Side-chain replacements in a minibinder against a PDZ domain of human Disks large homolog 1

A histidine on the helix flanking the peptide-binding groove marked the site on the target, a PDZ domain of human Disks large homolog 1. Such domains typically recognize the C-terminal tails of other proteins. All structures and outcomes described here were computed predictions, untested by experiment.

Target sequence: EIKLIKGPKGLGFSIAGGVGNQHIPGDNSIYVTKIIEGGAAHKDGKLQIGDKLLAVNNVCLEEVTHEEAVTALKNTSDFVYLKVAKP

Starting binder, 94 residues: PSFYFEFNMDISEKELKEINKEMEDIYDDLEKKYGGKKMSQKEIDKEAKEYYKNNPKKVKSLKKYLDRSMVLAVLAVLLQLALAGKHGALVHFV

Predicted complex (target, then binder):
Amino acid sequence: EIKLIKGPKGLGFSIAGGVGNQHIPGDNSIYVTKIIEGGAAHKDGKLQIGDKLLAVNNVCLEEVTHEEAVTALKNTSDFVYLKVAKP
Amino acid sequence: PSFYFEFNMDISEKELKEINKEMEDIYDDLEKKYGGKKMSQKEIDKEAKEYYKNNPKKVKSLKKYLDRSMVLAVLAVLLQLALAGKHGALVHFV
Repeated sequence: EIKLIKGPKGLGFSIAGGVGNQHIPGDNSIYVTKIIEGGAAHKDGKLQIGDKLLAVNNVCLEEVTHEEAVTALKNTSDFVYLKVAKP
Repeated sequence: PSFYFEFNMDISEKELKEINKEMEDIYDDLEKKYGGKKMSQKEIDKEAKEYYKNNPKKVKSLKKYLDRSMVLAVLAVLLQLALAGKHGALVHFV
């Protein structure tokens, strides 16, 4: 589990994937595609490109659409808890 | 083939379309140069920095609305997509 505090520009990473918008063929997972230099995720140091997002603040991100994942990440307060799987 | 990037900041729909159109042109450049090749993440990040430095007019709209760190991140993702030959990807910066 990764604990982040939102910075001025958000969490500092990008995502791709989701049901109907697969990042990897045959896989509906939400994947981290980039960590932004100097952002919250970069300063924390635990999140990596290629990680799967399993949950954010106990909202499941497995087998959800891209838009559902975005909504869940946007609906967070300053304190964000990520459950991830390493590839 | 189209892809669409969205950002966690106040960017109007018109500005976002401008940025995504510029990114399509950048993707085409990168696919022509690197398509089908294998590159490490370190090599991708280095090339993104070189593209940013050497092609100021091609990243003009990106630089107008995004800071340097964000533009470099966008270029890195575009290169990742070009190397994979991916079209129609939806990417969201949070």

The binder's C-terminal strand lay in the groove, with its Leu90 against that histidine, target His66. Binder His92 and Val94 paired with the target backbone, and Phe93 rested on target Ser14 and Ile36. Outside the groove, binder helices surrounded target Lys34, which formed a salt bridge with binder Asp45. Each variant carried replacements in the binder and was compared with the current lead from which it was made, initially the starting design.

The first variant had serine in place of Gln80 and asparagine in place of Phe93. It was predicted to perform far worse than the current lead. No reliable binding arrangement emerged, so its new contacts were unknown. Gln80 had hydrogen-bonded to the backbone of target Thr33, and Phe93 had covered target Ser14 and Ile36. A smaller polar side chain could have been costly at either position.

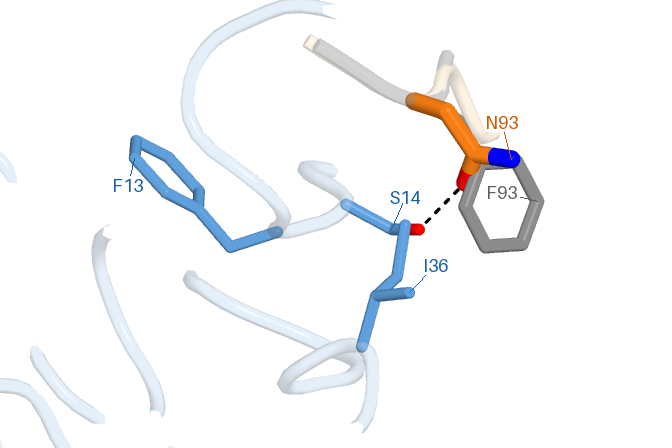
Asparagine (orange) in place of binder Phe93 (gray), with target Phe13, Ser14 and Ile36 in blue. In every panel, a dashed line is a polar contact in that particular model; the text follows the consensus of the predictions, so the two can differ.

Asparagine in place of Asp45, with leucine in place of Ala89, weakened the modelled interface. The neutral amide reduced the salt bridge with target Lys34 to a hydrogen bond, while Leu89 only grazed target Asn21, Gln22 and His23. Binder Leu90 gained a backbone hydrogen bond to target Asn21, but binder Lys86 no longer lay against His23. The lost charge pair was a plausible, though unisolated, cause.

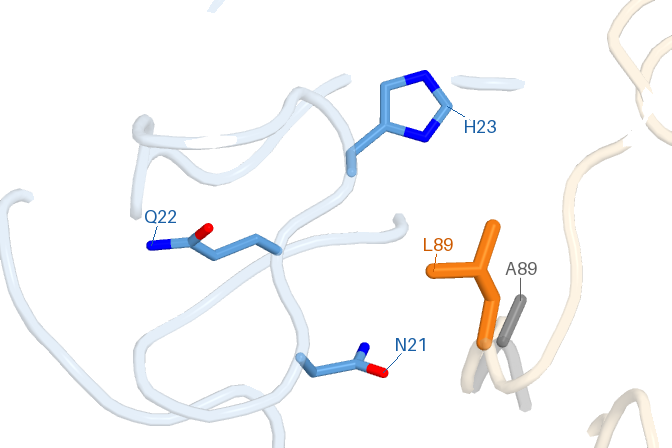
Leucine in place of binder Ala89, with target Asn21, Gln22 and His23.

Histidine in place of Phe93 was estimated to diminish binding greatly, and the binder could not be placed with confidence. Histidine retained an aromatic ring, but a smaller and more polar one, which suggested that the surface at target Ser14 and Ile36 preferred a broad nonpolar face.

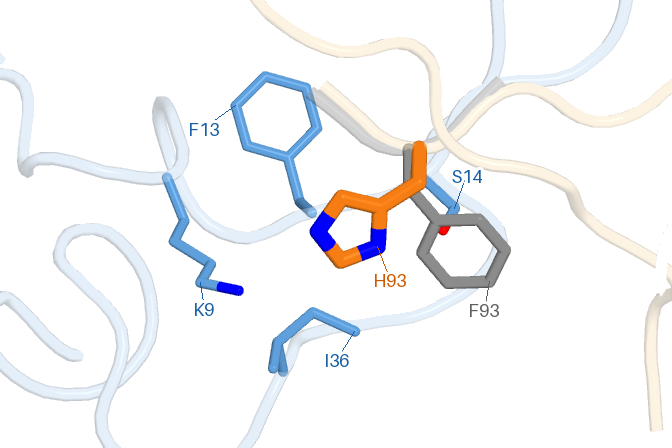
Histidine in place of binder Phe93, with target Lys9, Phe13, Ser14 and Ile36.

With arginine in place of Leu90, contact with the target was expected to strengthen, and this variant became the current lead. Leucine had rested on target Asn21 and His66. Arginine stayed against His66 and reached target Glu67 to form a salt bridge, probably benefiting from a long aliphatic stem with a positive tip. Elsewhere, binder Val94 gained a backbone hydrogen bond with target Gly12, and binder Lys86 lost its packing against target His23.

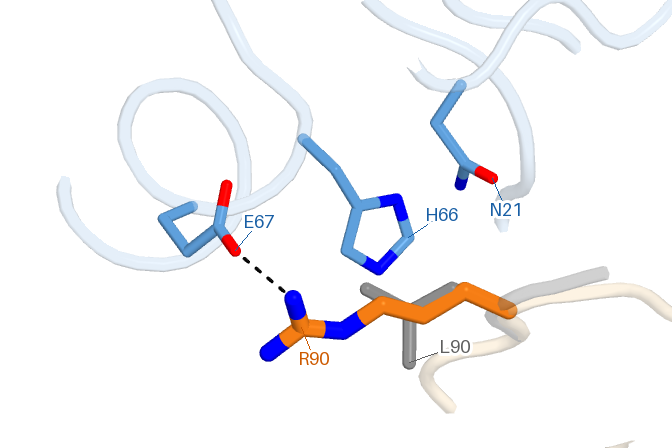
Arginine in place of binder Leu90, with target Asn21, His66 and Glu67.

For arginine in place of Asn8 and threonine in place of Lys86, the predicted interface was far worse than that of the current lead. Arg8 settled against target Lys9 and Gly10, which asparagine had only brushed, whereas Thr86 lost lysine's hydrogen bond to the backbone of target His23. That loss, or the positive charge brought near Lys9, may have outweighed the added contact.

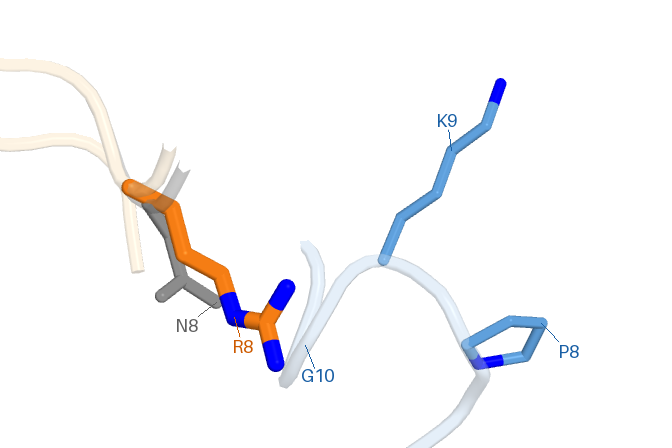
Arginine in place of binder Asn8, with target Pro8, Lys9 and Gly10.

With glutamate in place of Asp45 and alanine in place of Val77, predicted affinity fell sharply, and no dependable complex was obtained. Both original residues had engaged target Lys34, one by charge and the other by nonpolar contact. Lengthening the acid while shrinking the valine may have disrupted the fit around that lysine.

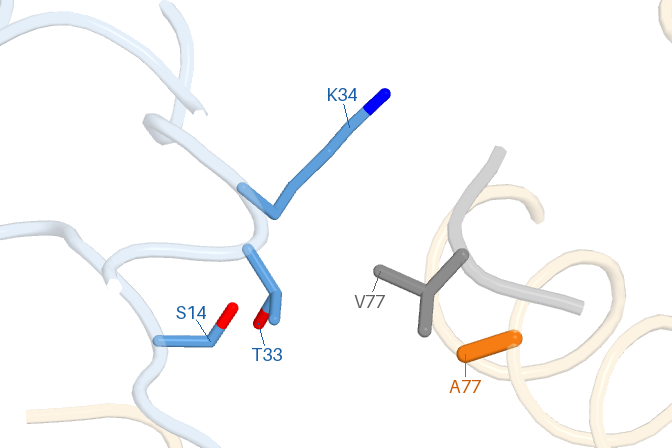
Alanine in place of binder Val77, with target Ser14, Thr33 and Lys34.

The form with proline in place of Phe93 was predicted to perform far worse than the current lead. Its position on the target was uncertain. Proline removed the aromatic ring that had met target Ser14 and Ile36, and its constrained backbone was probably ill suited to a paired strand.

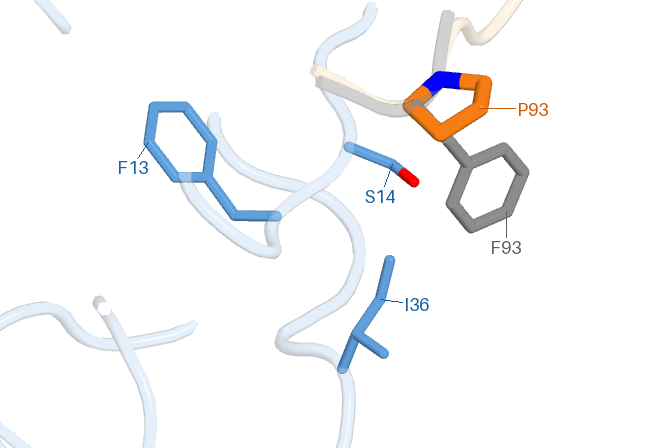
Proline in place of binder Phe93, with target Phe13, Ser14 and Ile36.

According to the model, lysine in place of Met70 and aspartate in place of Ala76 weakened the interface. Lys70 preserved the contact with target Ile36, Asp76 added a salt bridge to target Lys34, and hydrogen bonds appeared to target Glu37 and Asn21. However, binder Val77 came away from Lys34, binder Arg90 packed less closely with target Glu67, and the terminal bond to target Gly12 disappeared. The new polar contacts apparently did not compensate.

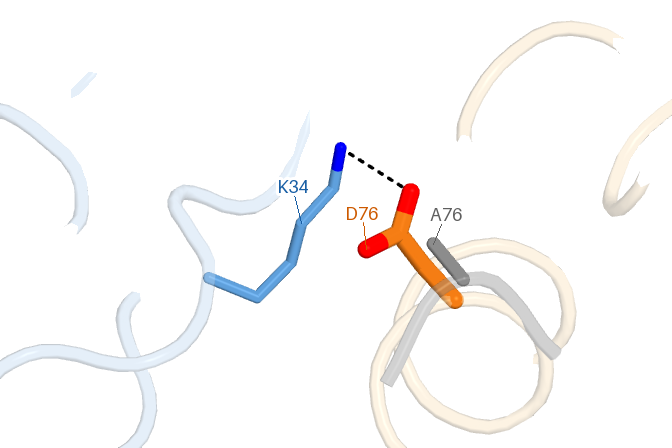
Aspartate in place of binder Ala76, with target Lys34.

Glycine in place of Lys37, together with tyrosine in place of His92, was estimated to boost binding, and both were carried forward. Tyr92 kept the backbone pairing with target Ile15 and extended its side-chain contact from target Val70 to Ile15, Leu73 and Lys74 as well. Binder Glu6 gained a salt bridge with Lys74, and hydrogen bonds formed to target Asn21 and Gln22, although binder Phe93 and Arg90 lost packing against target Ile36 and Glu67, respectively. Because position 37 made no lasting contact, fuller occupation of the groove by tyrosine was the likelier explanation, but it was not tested alone.

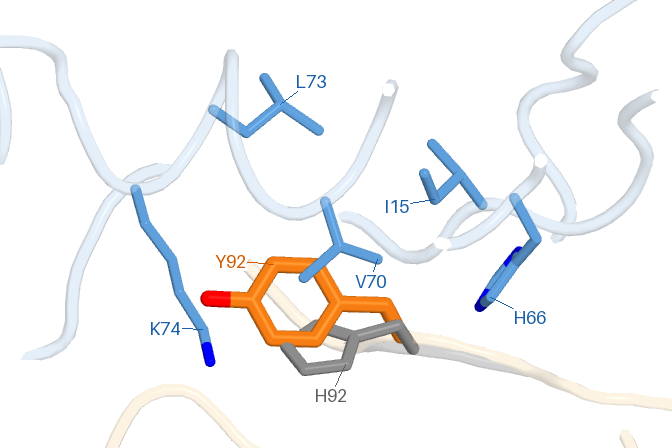
Tyrosine in place of binder His92, with target Ile15, His66, Val70, Leu73 and Lys74.

With serine in place of Pro1 and glycine in place of Asp10, binding was expected to strengthen, and both replacements joined the current lead. Neither binder loop position touched the target consistently before or after, so the contacts did not explain the gain.

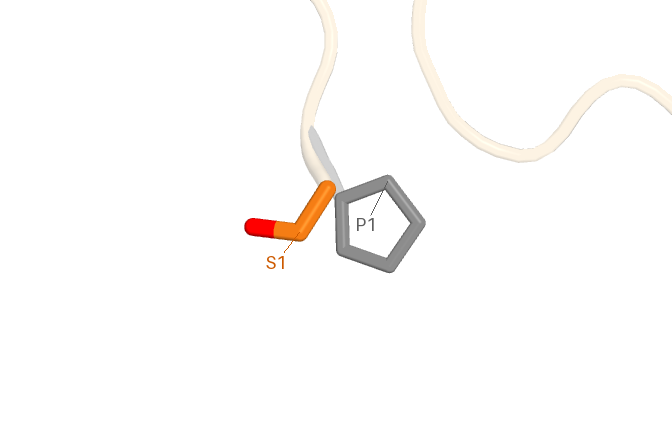
Serine in place of binder Pro1, with no target residue near enough to be drawn.

Histidine in place of Arg90 and methionine in place of Val91 gave a predicted interface worse than that of the current lead. His90 remained against target Asn21 and His66 but lacked the salt bridge to target Glu67 and the hydrogen bond to target Gly20. Met91 met target Ala16 and Thr33 more fully than valine had, while binder Gln80 lost its bond to Thr33. The polar losses may have exceeded the gain in packing.

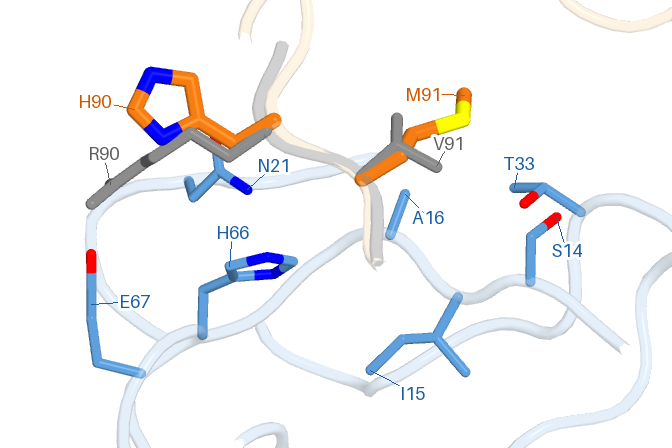
Histidine in place of binder Arg90 and methionine in place of Val91, with target residues including Ala16, Asn21, Thr33, His66 and Glu67.

With alanine in place of Val94, predicted affinity rose, and the variant became the current lead. Alanine kept the backbone hydrogen bonds to target Leu11, Gly12 and Phe13 and still lay against Leu11 and Phe13, but no longer reached target Leu73. No new contact accounted for the result, which was notable because PDZ pockets commonly accept a terminal valine. A smaller side chain may have let this particular strand sit more easily.

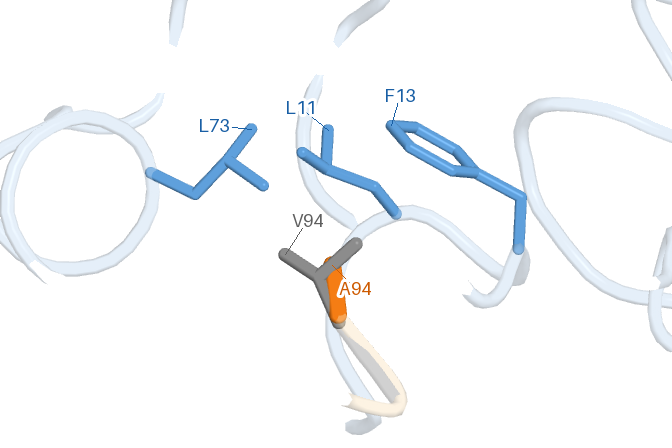
Alanine in place of binder Val94, with target Leu11, Phe13 and Leu73.

The variant with glycine in place of Asn8 and phenylalanine in place of Tyr92 was computed to perform worse than the current lead. Phe92 reproduced tyrosine's contacts, and Gly8 gave up only a faint touch on target Gly10. The contacts thus offered little explanation; either the missing hydroxyl or a more flexible loop could have mattered.

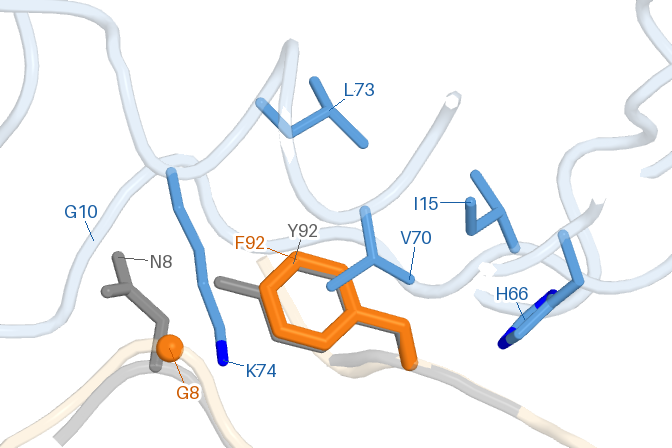
Phenylalanine in place of binder Tyr92 and glycine in place of Asn8, with target residues including Gly10, Ile15, Val70, Leu73 and Lys74.

Valine in place of Phe93 weakened the modelled interface. Phenylalanine had lain against target Ser14, whereas valine merely skimmed target Phe13, Ser14 and Ile36. Since valine was nonpolar and well suited to a strand, the result suggested that this position also needed the reach of the phenyl ring.

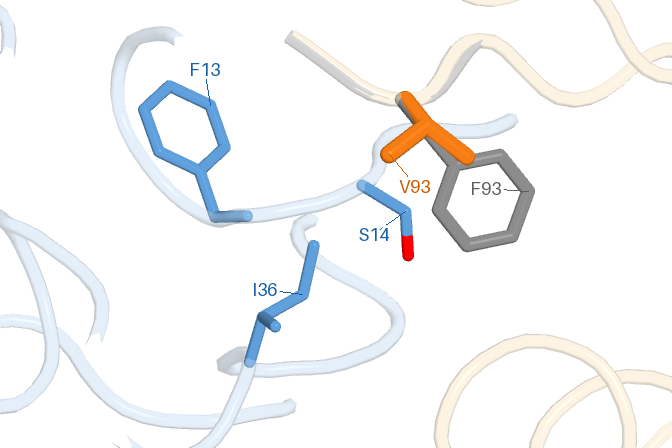
Valine in place of binder Phe93, with target Phe13, Ser14 and Ile36.

Lysine in place of Arg90 was estimated to leave binding about the same, and arginine was retained. Lysine preserved the contacts with target Asn21 and His66 and the salt bridge with target Glu67, losing only the hydrogen bond to the backbone of target Gly20. A positive charge on a long side chain therefore seemed more important than that bond.

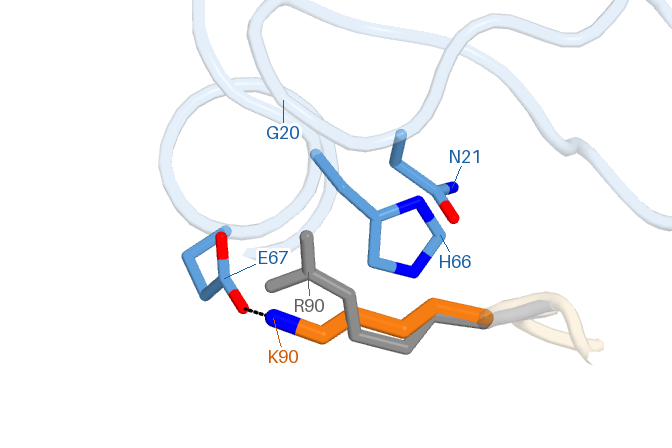
Lysine in place of binder Arg90, with target Gly20, Asn21, His66 and Glu67.

With glutamate in place of Met70 and leucine in place of Ala94, contact with the target was expected to weaken. Glu70 added a salt bridge to target Lys9, and Leu94 reached target Ile15 and Leu73 but lost the backbone bond to target Gly12. Binder Glu6, Arg90 and Tyr92 also lost side-chain contacts with target Lys74, Gly20 and Ile15, respectively. The bulkier terminus may have shifted the strand, although an effect of Glu70 could not be excluded.

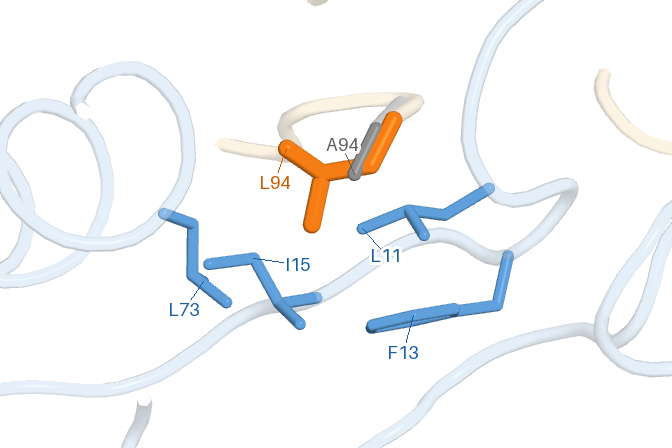
Leucine in place of binder Ala94, with target Leu11, Phe13, Ile15 and Leu73.

For glutamate in place of Gln80, the computed interface was worse than that of the current lead. The hydrogen bond to the backbone of target Thr33 gave way to marginal contact. Glutamine's amide had probably donated to a backbone carbonyl, which a carboxylate of similar size could not do.

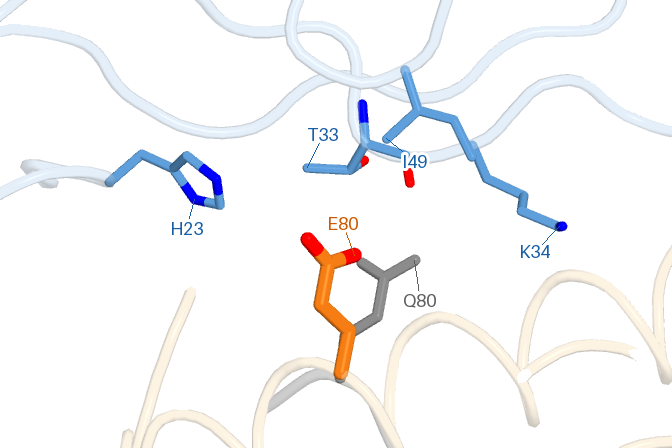
Glutamate in place of binder Gln80, with target His23, Thr33, Lys34 and Ile49.

With proline in place of Asp45 and glutamate in place of Arg90, predicted affinity fell steeply. The salt bridges to target Lys34 and Glu67 both vanished, and binder Gln41 left target Ile49. Glu90 still met target Asn21 and His66, but brought a like charge near Glu67, while proline may have distorted its helix. Their contributions could not be separated.

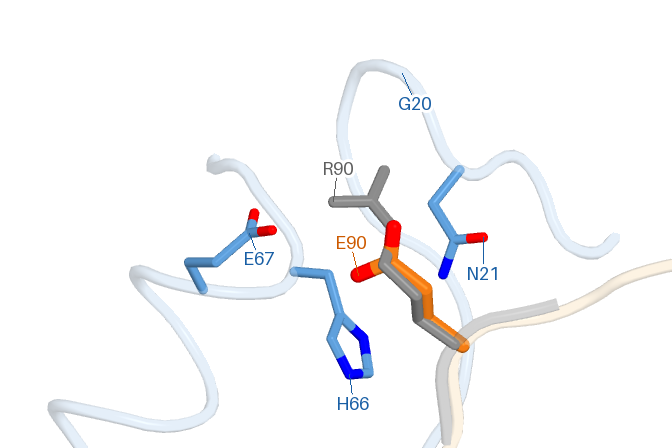
Glutamate in place of binder Arg90, with target Gly20, Asn21, His66 and Glu67.

The form with glutamate in place of Val77 and leucine in place of Ala89 was predicted to perform worse than the current lead. Glu77 exchanged nonpolar contact with target Lys34 for hydrogen bonds to target Ser14 and Thr33, and Leu89 gained packing against target Ala16 and Asn21. Partly burying a charge may have been costly, although Leu89 had also appeared in an earlier unfavorable pair.

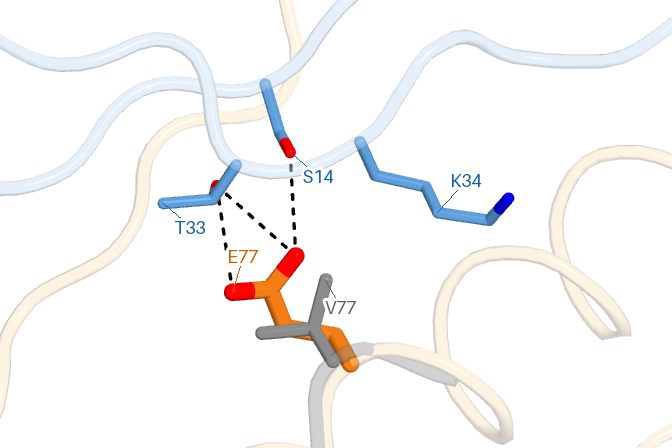
Glutamate in place of binder Val77, with target Ser14, Thr33 and Lys34.

The best design overall carried Ser1, Gly10, Gly37, Arg90, Tyr92 and Ala94. It was predicted to be far better than the starting design, and its interface was modelled with confidence.

Final binder: SSFYFEFNMGISEKELKEINKEMEDIYDDLEKKYGGGKMSQKEIDKEAKEYYKNNPKKVKSLKKYLDRSMVLAVLAVLLQLALAGKHGARVYFA

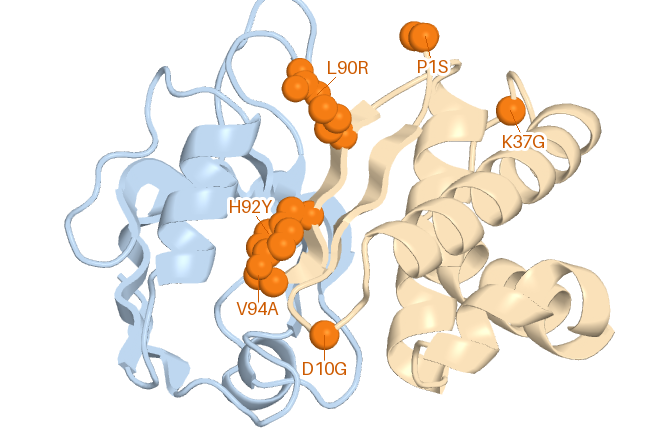
The final complex, with the target pale blue, the binder pale orange and side chains that differ from the start as orange spheres.

The predictions favored a binder whose C-terminal strand paired with the backbone of target Leu11, Gly12, Phe13 and Ile15. Along that strand, they preferred arginine or lysine at position 90 to reach target Glu67, phenylalanine at 93 over target Ser14, and a small alanine at 94. Tyrosine at 92, against target Val70, Leu73 and Lys74, was also supported, though only by paired replacements.

Outside the groove, the favored binder kept the Gln80 amide for the backbone of target Thr33. On less direct evidence, it also benefited from acidic Asp45 and nonpolar Val77 around target Lys34, and from Lys86 beside target His23. The predictions argued against histidine, valine or proline at 93 and an acid at 80, and against combinations that removed the salt bridges at 45 or 90 or put leucine at the terminus. Added contacts did not by themselves improve predicted binding, and often came at the expense of established ones.